# Fitting a nanobody to archaeal ribosomal protein eS17

The site on eS17, an archaeal small ribosomal subunit protein, posed a problem of mixed chemistry. Its helices and loops set lysines, arginines and carboxylates beside exposed isoleucines, so a binder had to cover apolar surface without stranding charges away from water.

Target sequence: MGRIKTTLIKRSSRQLIEKSPESFGKTFEENKKALGSTLPSKRMRNQIAGYIARINKNTKKIIDDGESNTDD

Starting nanobody: EVQLVESGGGLVQPGRSLTLSCAASGFTGSINAMGWYRQAPGKQRELVAAIYGKNIEYADSVKGRFTISRDNAKNSIYLQMNSLRPEDTALYYCARVDLLPGDRHRMYWGQGTQVTVSS

Predicted structure:
């Protein structure tokens, strides 16, 4: 149950980033605003907004390091 | 077979401009970021500019002179380089970061295009 929900949030977040990358940033609040009321619930919106913020913060670290793969 | 192909490098005089292009092909993963790095002889590779999400980042040494842009329809990024200086001389690499399932990422590199700024 929780594993399936987490997988859905992560997959949805990746799809949203791929579709409209310019809409999202590194903070929860800007991502929450970008999502608006387009999702079925506030809980789902907040989970996606938070996960996208985490992705973009980690992306900055990857870019700054310049040579890191986690799936070798 | 994934590819990043850089183009637009060359020899130019100081104060002139160049536009670098990077075309991505064969990728099936979820793109996370693209950017430009450069490496001068005897130096470490350094970030020049990157786009990820709504964020754009530049190295301090190029702010105000270089502009990164992205054309999603062509699966390409560009680097407009104005007011070029001899210290901008380097091999410029395109890089792409993909998101993978399980909170993983993978970084891909092009072959590089040489930019030489000299009188």
């Amino acid at each position: 149950m929780g594993r399936i929900k987490t997988t859905l949030i992560k997959r949805s977040s990746r799809q949203l980033i791929e579709k409209s990358p310019e809409s999202f940033g590194k903070t929860f609040e800007e991502n929450k605003k970008a999502l608006g009321s387009t999702l079925p619930s506030k809980r789902m919106r907040n989970q996606i907004a938070g996960y996208i913020a985490r992705i973009n913060k980690n992306t900055k670290k990857i870019i700054d390091d310049g040579e890191s793969n986690t799936d070798d | 077979e994934v590819q990043l192909v850089e183009s637009g490098g060359g020899l130019v005089q100081p104060g002139r401009s160049l536009t670098l292009s990077c075309a991505a092909s064969g990728f099936t993963g979820s793109i996370n970021a693209m950017g430009w790095y450069r490496q001068a002889p005897g130096k470490q590779r350094e970030l020049v500019a990157a786009i990820y999400g709504k964020n754009i980042e530049y190295a301090d040494s190029v702010k105000g002179r270089f502009t990164i842009s992205r054309d999603n329809a062509k699966n390409s990024i560009y680097l407009q380089m104005n007011s070029l200086r001899p210290e901008d001389t380097a091999l410029y690499y395109c890089a792409r970061v993909d998101l993978l399932p399980g909170d993983r990422h993978r970084m891909y590199w092009g072959q590089g295009t040489q930019v030489t700024v000299s009188s």

All structures and outcomes here were computed, not measured, and real binding may differ. Numbering is sequential along each chain and follows no antibody scheme. Each variant was built on the best design so far, the incumbent, and compared with it.

## 1. p.Ser30Ile

The p.Ser30Ile mutation was a predicted gain for binding and was carried forward. In CDR1, serine had only grazed target Arg14 and Glu18, whereas isoleucine packed against both, probably using the methylene stems beneath their charges.

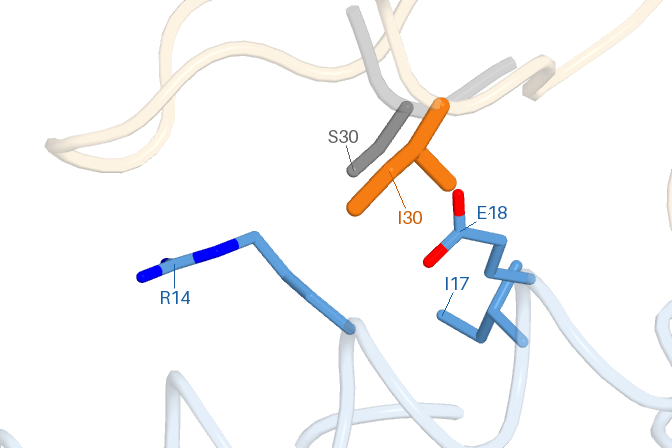
Position 30 in p.Ser30Ile, with the old side chain gray, the new one orange, and target Arg14, Ile17 and Glu18 blue. The close-ups each come from a single predicted structure, whose polar contacts are dashed; some don't hold up in repeat predictions, and the text doesn't count them.

## 2. p.Asn32Leu

Swapped into the incumbent, p.Asn32Leu boosted predicted binding and was kept. This CDR1 residue traded a hydrogen bond to target Thr59 for packing against Ile55. Binder Ile30 also reached target Ile17, while binder Leu100 and Asp103 engaged target Arg14, so the benefit may have come from a wider resettling.

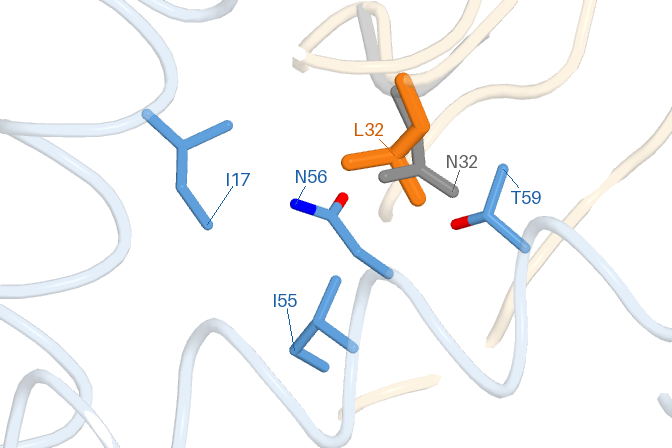
The p.Asn32Leu site with target Ile17, Ile55, Asn56 and Thr59.

## 3. p.Leu100Asp

For p.Leu100Asp, the prediction was that binding held, and the incumbent stayed. The backbone of Leu100 in CDR3 had hydrogen-bonded to target Arg14, while aspartate found no lasting partner. That bond appeared dispensable.

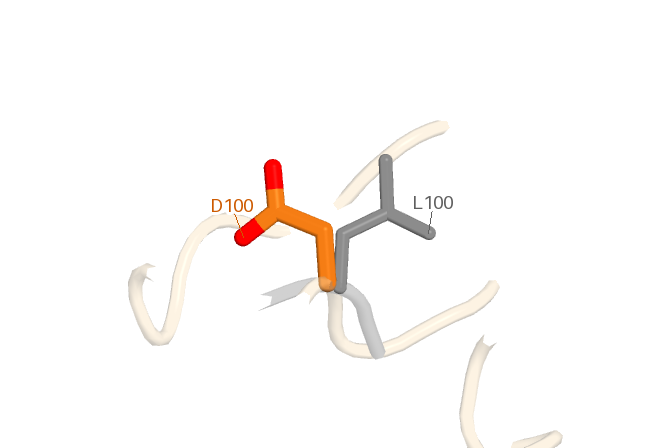
The p.Leu100Asp site, with no target residue near enough to draw.

## 4. p.Ile31Tyr + p.His105Leu

The takeaway for p.Ile31Tyr + p.His105Leu was that modelled binding improved, and both were carried forward. In CDR1, Ile31 had only brushed target Ile17, whereas tyrosine lay against Pro21, a common partner for aromatic rings.

In CDR3, leucine gave up histidine's hydrogen bonds to target Thr59 and the Ile55 backbone but still packed against Asn58, Thr59 and Ile62. Either the ring contact or cheaper burial of an apolar residue could have helped; the two were not separated.

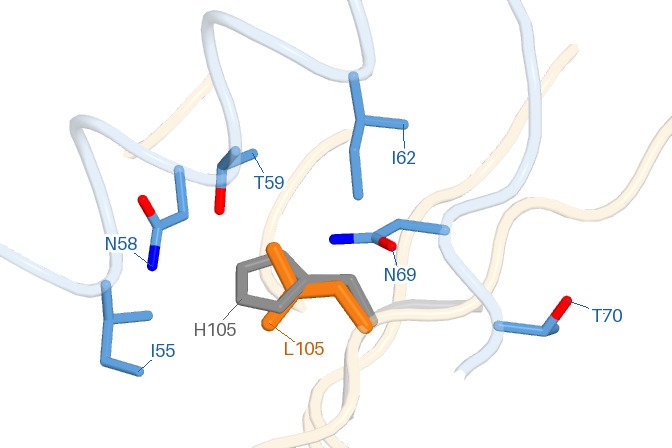
The p.His105Leu site with target Ile55, Asn58, Thr59 and Ile62.

## 5. p.Leu32Thr

Next to the incumbent, the p.Leu32Thr variant was predicted to bind about equally well and was not adopted. Threonine exchanged leucine's contact with target Ile55 for packing and a hydrogen bond at Thr59. Asparagine had done likewise yet fared worse than leucine, so these contacts alone did not explain the preference.

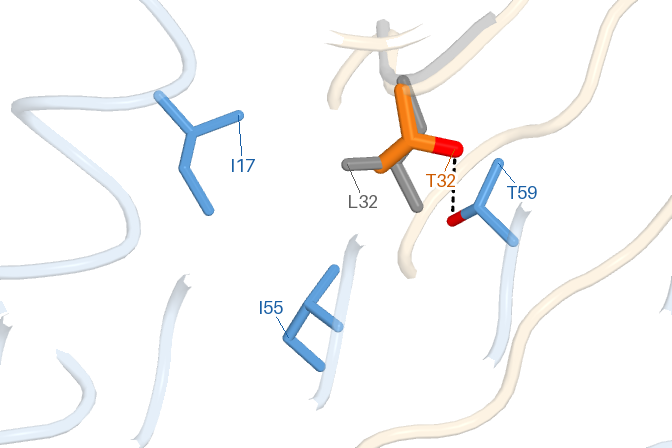
The p.Leu32Thr site with target Ile17, Ile55 and Thr59.

## 6. p.Gly53Ile + p.Asp103Leu

The pair p.Gly53Ile + p.Asp103Leu was computed to be binding-neutral, and neither was kept. In CDR2, isoleucine rested on target Pro21 and Glu22, which glycine had scarcely reached. In CDR3, Leu103 lost aspartate's salt bridges to target Lys10 and Arg14 and its hydrogen bond to Tyr51, but packed against those residues, Ser13 and Ile55. New packing may have offset lost polar bonds.

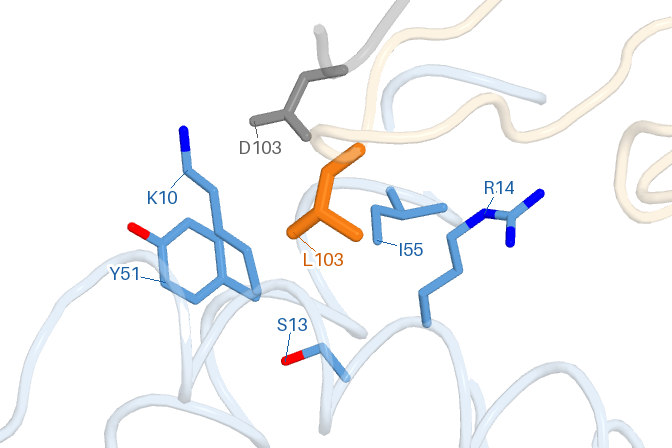
The p.Asp103Leu site with target Lys10, Ser13, Arg14, Tyr51 and Ile55.

## 7. p.Lys54Thr

Introduced into the incumbent, p.Lys54Thr did not appreciably alter predicted binding and was set aside. This CDR2 residue retained its packing against target Phe24 and Gly25 and its main-chain hydrogen bond with Phe24. An added hydrogen bond to target Glu30 brought no evident benefit.

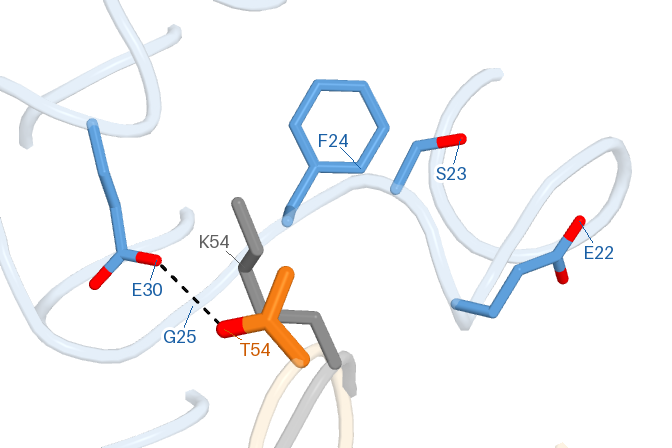
The p.Lys54Thr site with target Phe24, Gly25 and Glu30.

## 8. p.Tyr31Phe

With p.Tyr31Phe, modelled binding held, and tyrosine stayed. Either ring sat against target Pro21, suggesting that the hydroxyl contributed little.

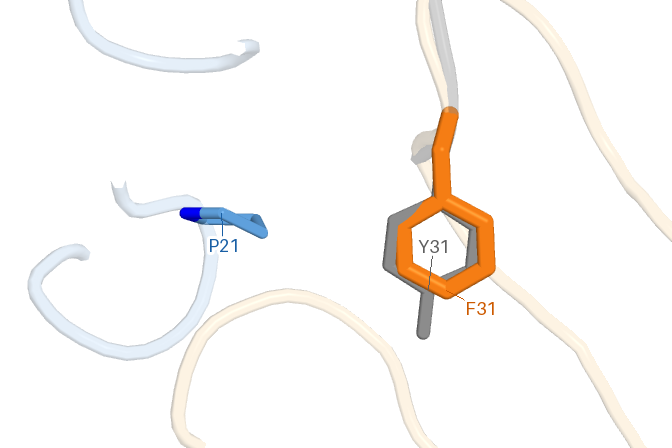
The p.Tyr31Phe site with target Pro21.

## 9. p.Lys54Ile

The upshot for p.Lys54Ile was that predicted binding held steady, leaving the incumbent in place. Isoleucine extended the packing from target Phe24 and Gly25 to Ser23 and Glu30. The backbone bond to Phe24 survived and plausibly mattered more than the side chain.

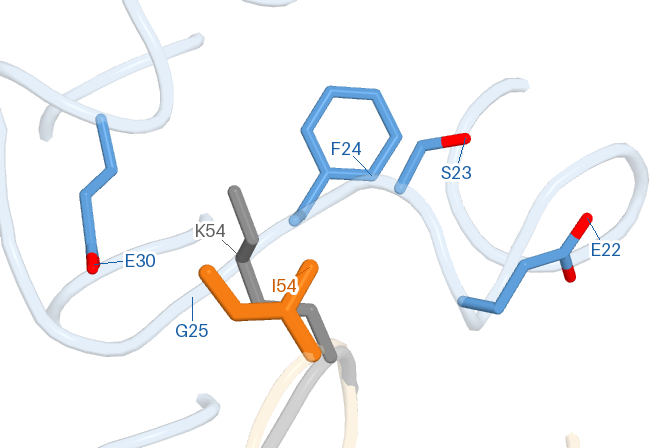
The p.Lys54Ile site with target Ser23, Phe24, Gly25 and Glu30.

## 10. p.Pro101Ser

Compared with the incumbent, the p.Pro101Ser variant was expected to bind about as well and was not retained. Both residues merely skimmed target Arg14, and CDR3 apparently did not need proline's rigidity.

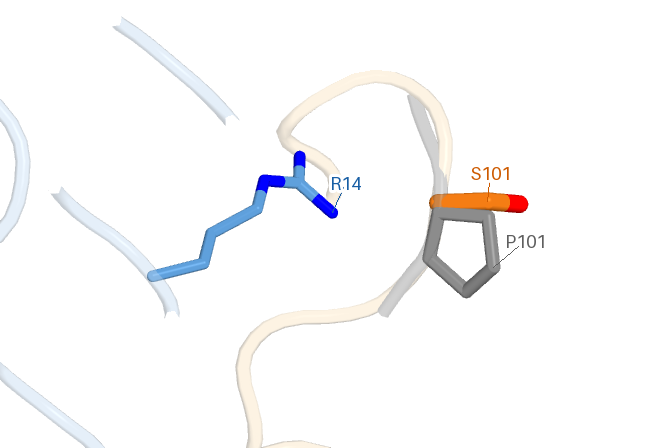
The p.Pro101Ser site with target Arg14.

## 11. p.Leu99Arg + p.Leu100Ile

Together, p.Leu99Arg + p.Leu100Ile were a predicted loss for binding and were dropped. Like leucine, Arg99 packed against target Arg14, and it added a hydrogen bond to Tyr51, but it brought positive charges together. Binder Ile100 lost the backbone bond to that arginine, and binder Asp103 lost its salt bridge to it. Repulsion seemed the likelier cause, since losing the backbone bond had been tolerated in variant 3, but neither mutation was tested alone.

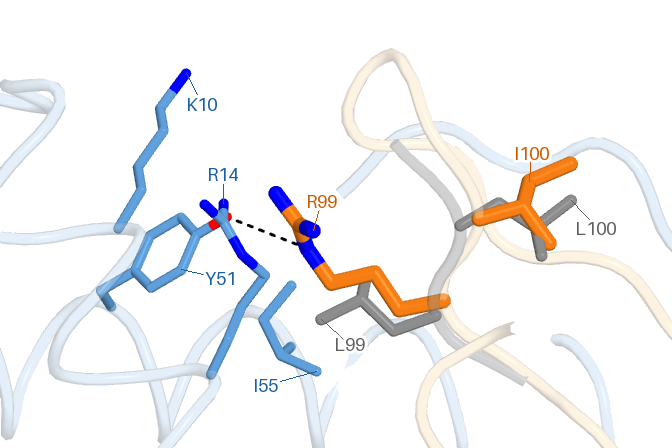
The p.Leu99Arg + p.Leu100Ile sites with target Lys10, Arg14, Tyr51 and Ile55.

## 12. p.Gly102Glu

Placed in the incumbent, p.Gly102Glu left computed binding essentially unaltered and was not kept. Like glycine, glutamate at this CDR3 position hardly met target Arg14, and no salt bridge formed despite the complementary charge.

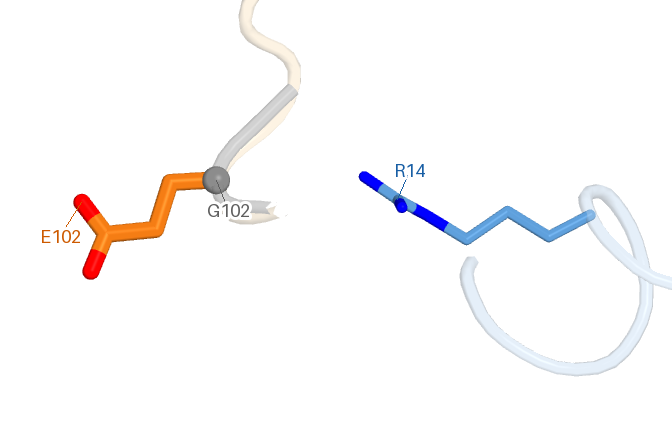
The p.Gly102Glu site with target Arg14.

## 13. p.Glu57Arg + p.Leu105Phe

For p.Glu57Arg + p.Leu105Phe, predicted binding held, and the incumbent stood. In CDR2, Glu57 had paired with target Lys60 while lying near the like-charged Asp64. Arginine mirrored this, bridging to Asp64 beside Lys60, perhaps an even trade. Binder Phe105 kept leucine's contacts with target Asn58 and Ile62 but exchanged Thr59 for Ile55.

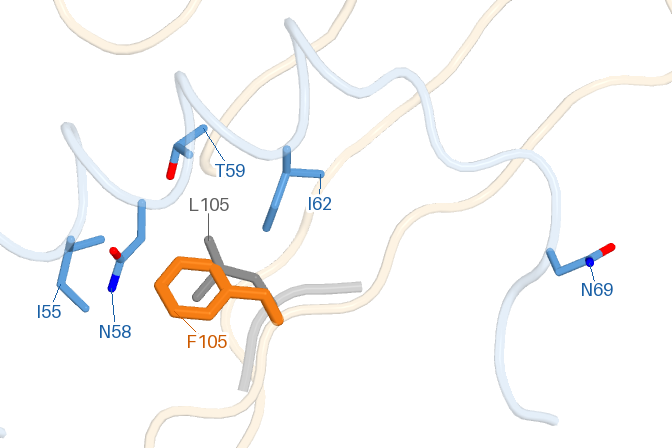
The p.Leu105Phe site with target Ile55, Asn58, Thr59 and Ile62.

## 14. p.Leu32Arg + p.Met107Leu

The verdict on p.Leu32Arg + p.Met107Leu was that modelled binding deteriorated, so both were discarded. Arg32 kept the contact with target Ile55, reached Ile17 and hydrogen-bonded to Asn56. In CDR3, Leu107 preserved methionine's packing against target Ile62, Gly66 and Glu67, with a backbone hydrogen bond replacing the packing at Ser68. Putting a charge between isoleucines may have been costly, although the loss of methionine could also have contributed.

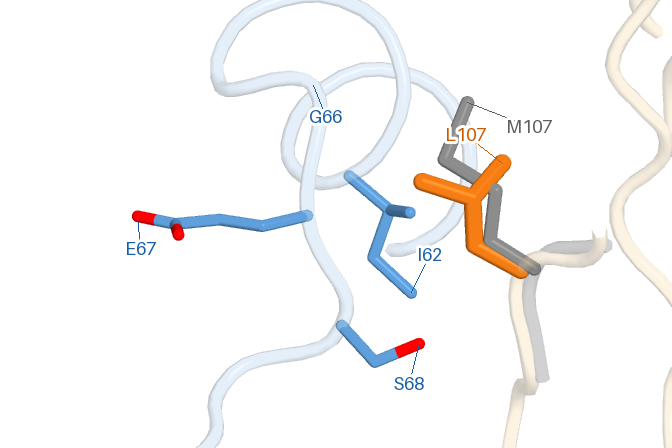
The p.Met107Leu site with target Ile62, Gly66, Glu67 and Ser68.

## 15. p.Pro101Asp

Beside the incumbent, the p.Pro101Asp variant was predicted to bind similarly, and proline remained. Aspartate stayed at the fringe of target Arg14, as proline had, without pairing with it.

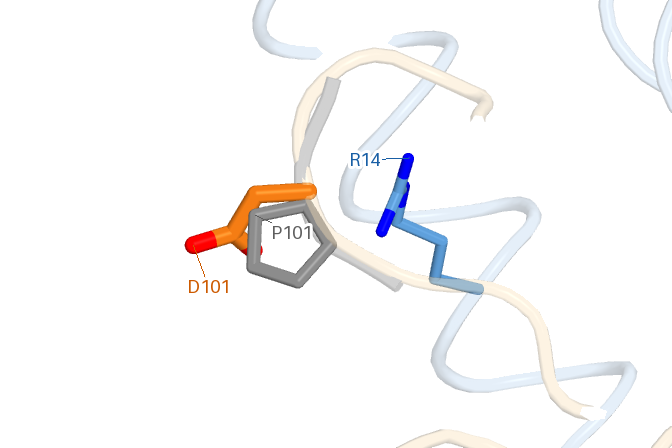
The p.Pro101Asp site with target Arg14.

## 16. p.Lys54Phe

The p.Lys54Phe mutation was binding-neutral in the prediction and was not adopted. Phenylalanine preserved lysine's contacts with target Phe24 and Gly25, including the backbone bond, and added packing against Ser23 and Glu30. The position again seemed indifferent to side-chain chemistry.

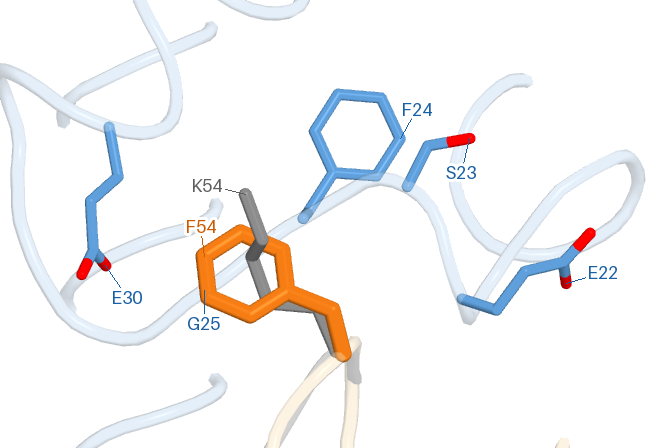
The p.Lys54Phe site with target Ser23, Phe24, Gly25 and Glu30.

## 17. p.Ile30Asn + p.Tyr52Gln

Swapped into the incumbent, p.Ile30Asn + p.Tyr52Gln impaired predicted binding and were rejected. Asn30 still leaned on target Arg14 and hydrogen-bonded to Glu18, but lost Ile17. In CDR2, Gln52 gave up tyrosine's hydrogen bond to target Lys26 and its packing along Lys26 and Lys60. It retained Ile63, met Thr59 and bonded to the Asn56 backbone. The new polar bonds probably failed to repay lost apolar contact, though each mutation's share was unresolved.

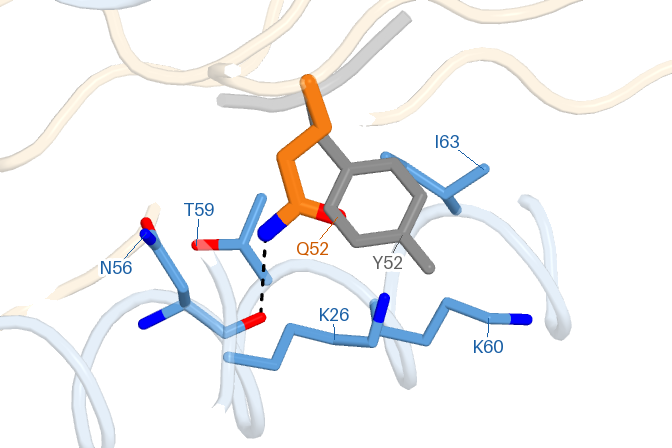
The p.Tyr52Gln site with target Lys26, Asn56, Thr59, Lys60 and Ile63.

## 18. p.Ile30Tyr

With p.Ile30Tyr, computed binding worsened, and isoleucine stayed. Tyrosine packed against target Arg14 and Glu18 but missed Ile17. Variant 6 had lost that contact without a net penalty, so a poorer fit of the bulky ring may also have mattered.

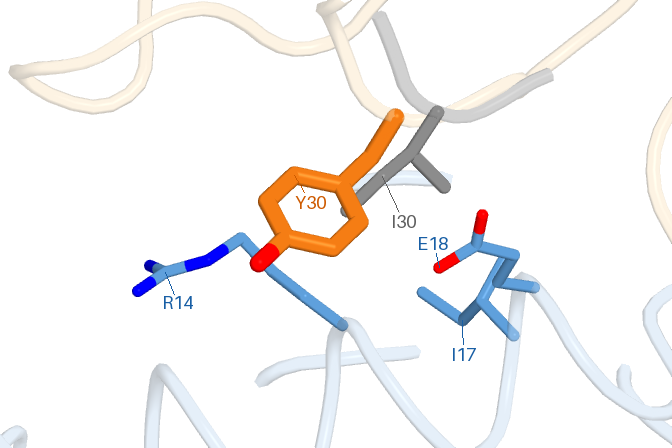
The p.Ile30Tyr site with target Arg14, Ile17 and Glu18.

## 19. p.Pro101Leu

The takeaway for p.Pro101Leu was that predicted binding held steady, and the incumbent remained. Leucine lost even proline's glancing contact with target Arg14, consistent with a peripheral position.

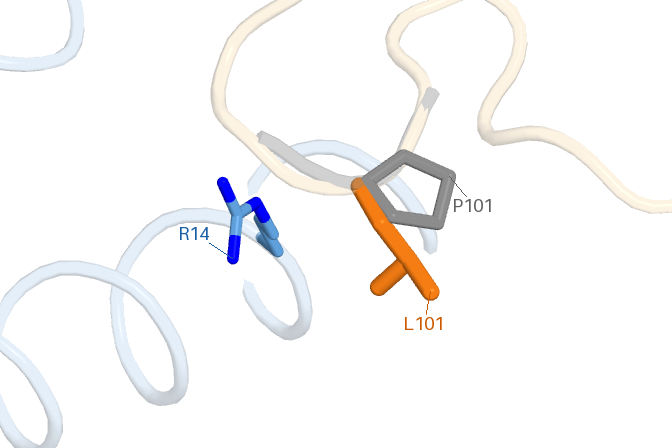
The p.Pro101Leu site with target Arg14.

## What the predictions favored

The best design was variant 4, carrying p.Ser30Ile + p.Ile31Tyr + p.Asn32Leu + p.His105Leu. Its predicted binding was far better than that of the start, and its interface was modelled with confidence.

Final sequence: EVQLVESGGGLVQPGRSLTLSCAASGFTGIYLAMGWYRQAPGKQRELVAAIYGKNIEYADSVKGRFTISRDNAKNSIYLQMNSLRPEDTALYYCARVDLLPGDRLRMYWGQGTQVTVSS

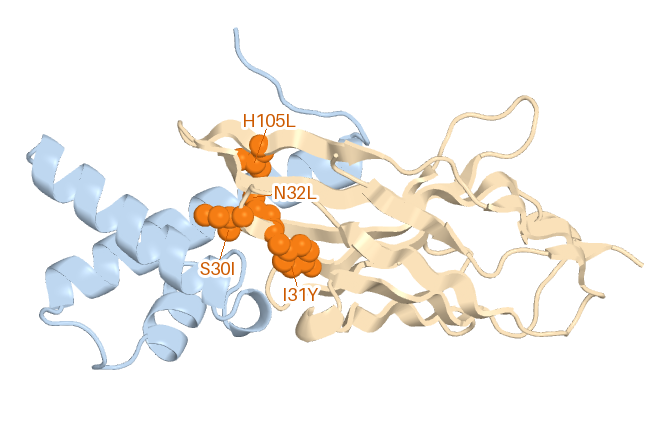
The final complex, with the target pale blue, the binder pale orange and side chains differing from the start as orange spheres.

In CDR1, the predictions favored a branched aliphatic residue at binder position 30, against target Arg14, Ile17 and Glu18, and leucine or threonine at 32. An aromatic ring at 31, on target Pro21, and leucine at 105, beside target Ile62, were favored as a pair.

Binder Tyr52 spanned target Lys26, Lys60 and Ile63, and binder Leu99 and Asp103 met target Arg14, although a variant without that aspartate fared as well. Binder Ala33, Tyr37, Leu47 and Ala50 surrounded target Ile63 but were never varied. Binder position 54 bonded through its backbone and accepted every side chain tried, while single mutations at 100 to 102 changed little.

The predictions argued against serine or tyrosine at binder position 30 and asparagine at 32. Less certainly, because the mutations came in pairs, they disfavored arginine at 32 or 99 and polar amides at 30 and 52. Overall, they favored well-fitted apolar packing, even along the stems of charged residues, over simply adding hydrogen bonds or charges.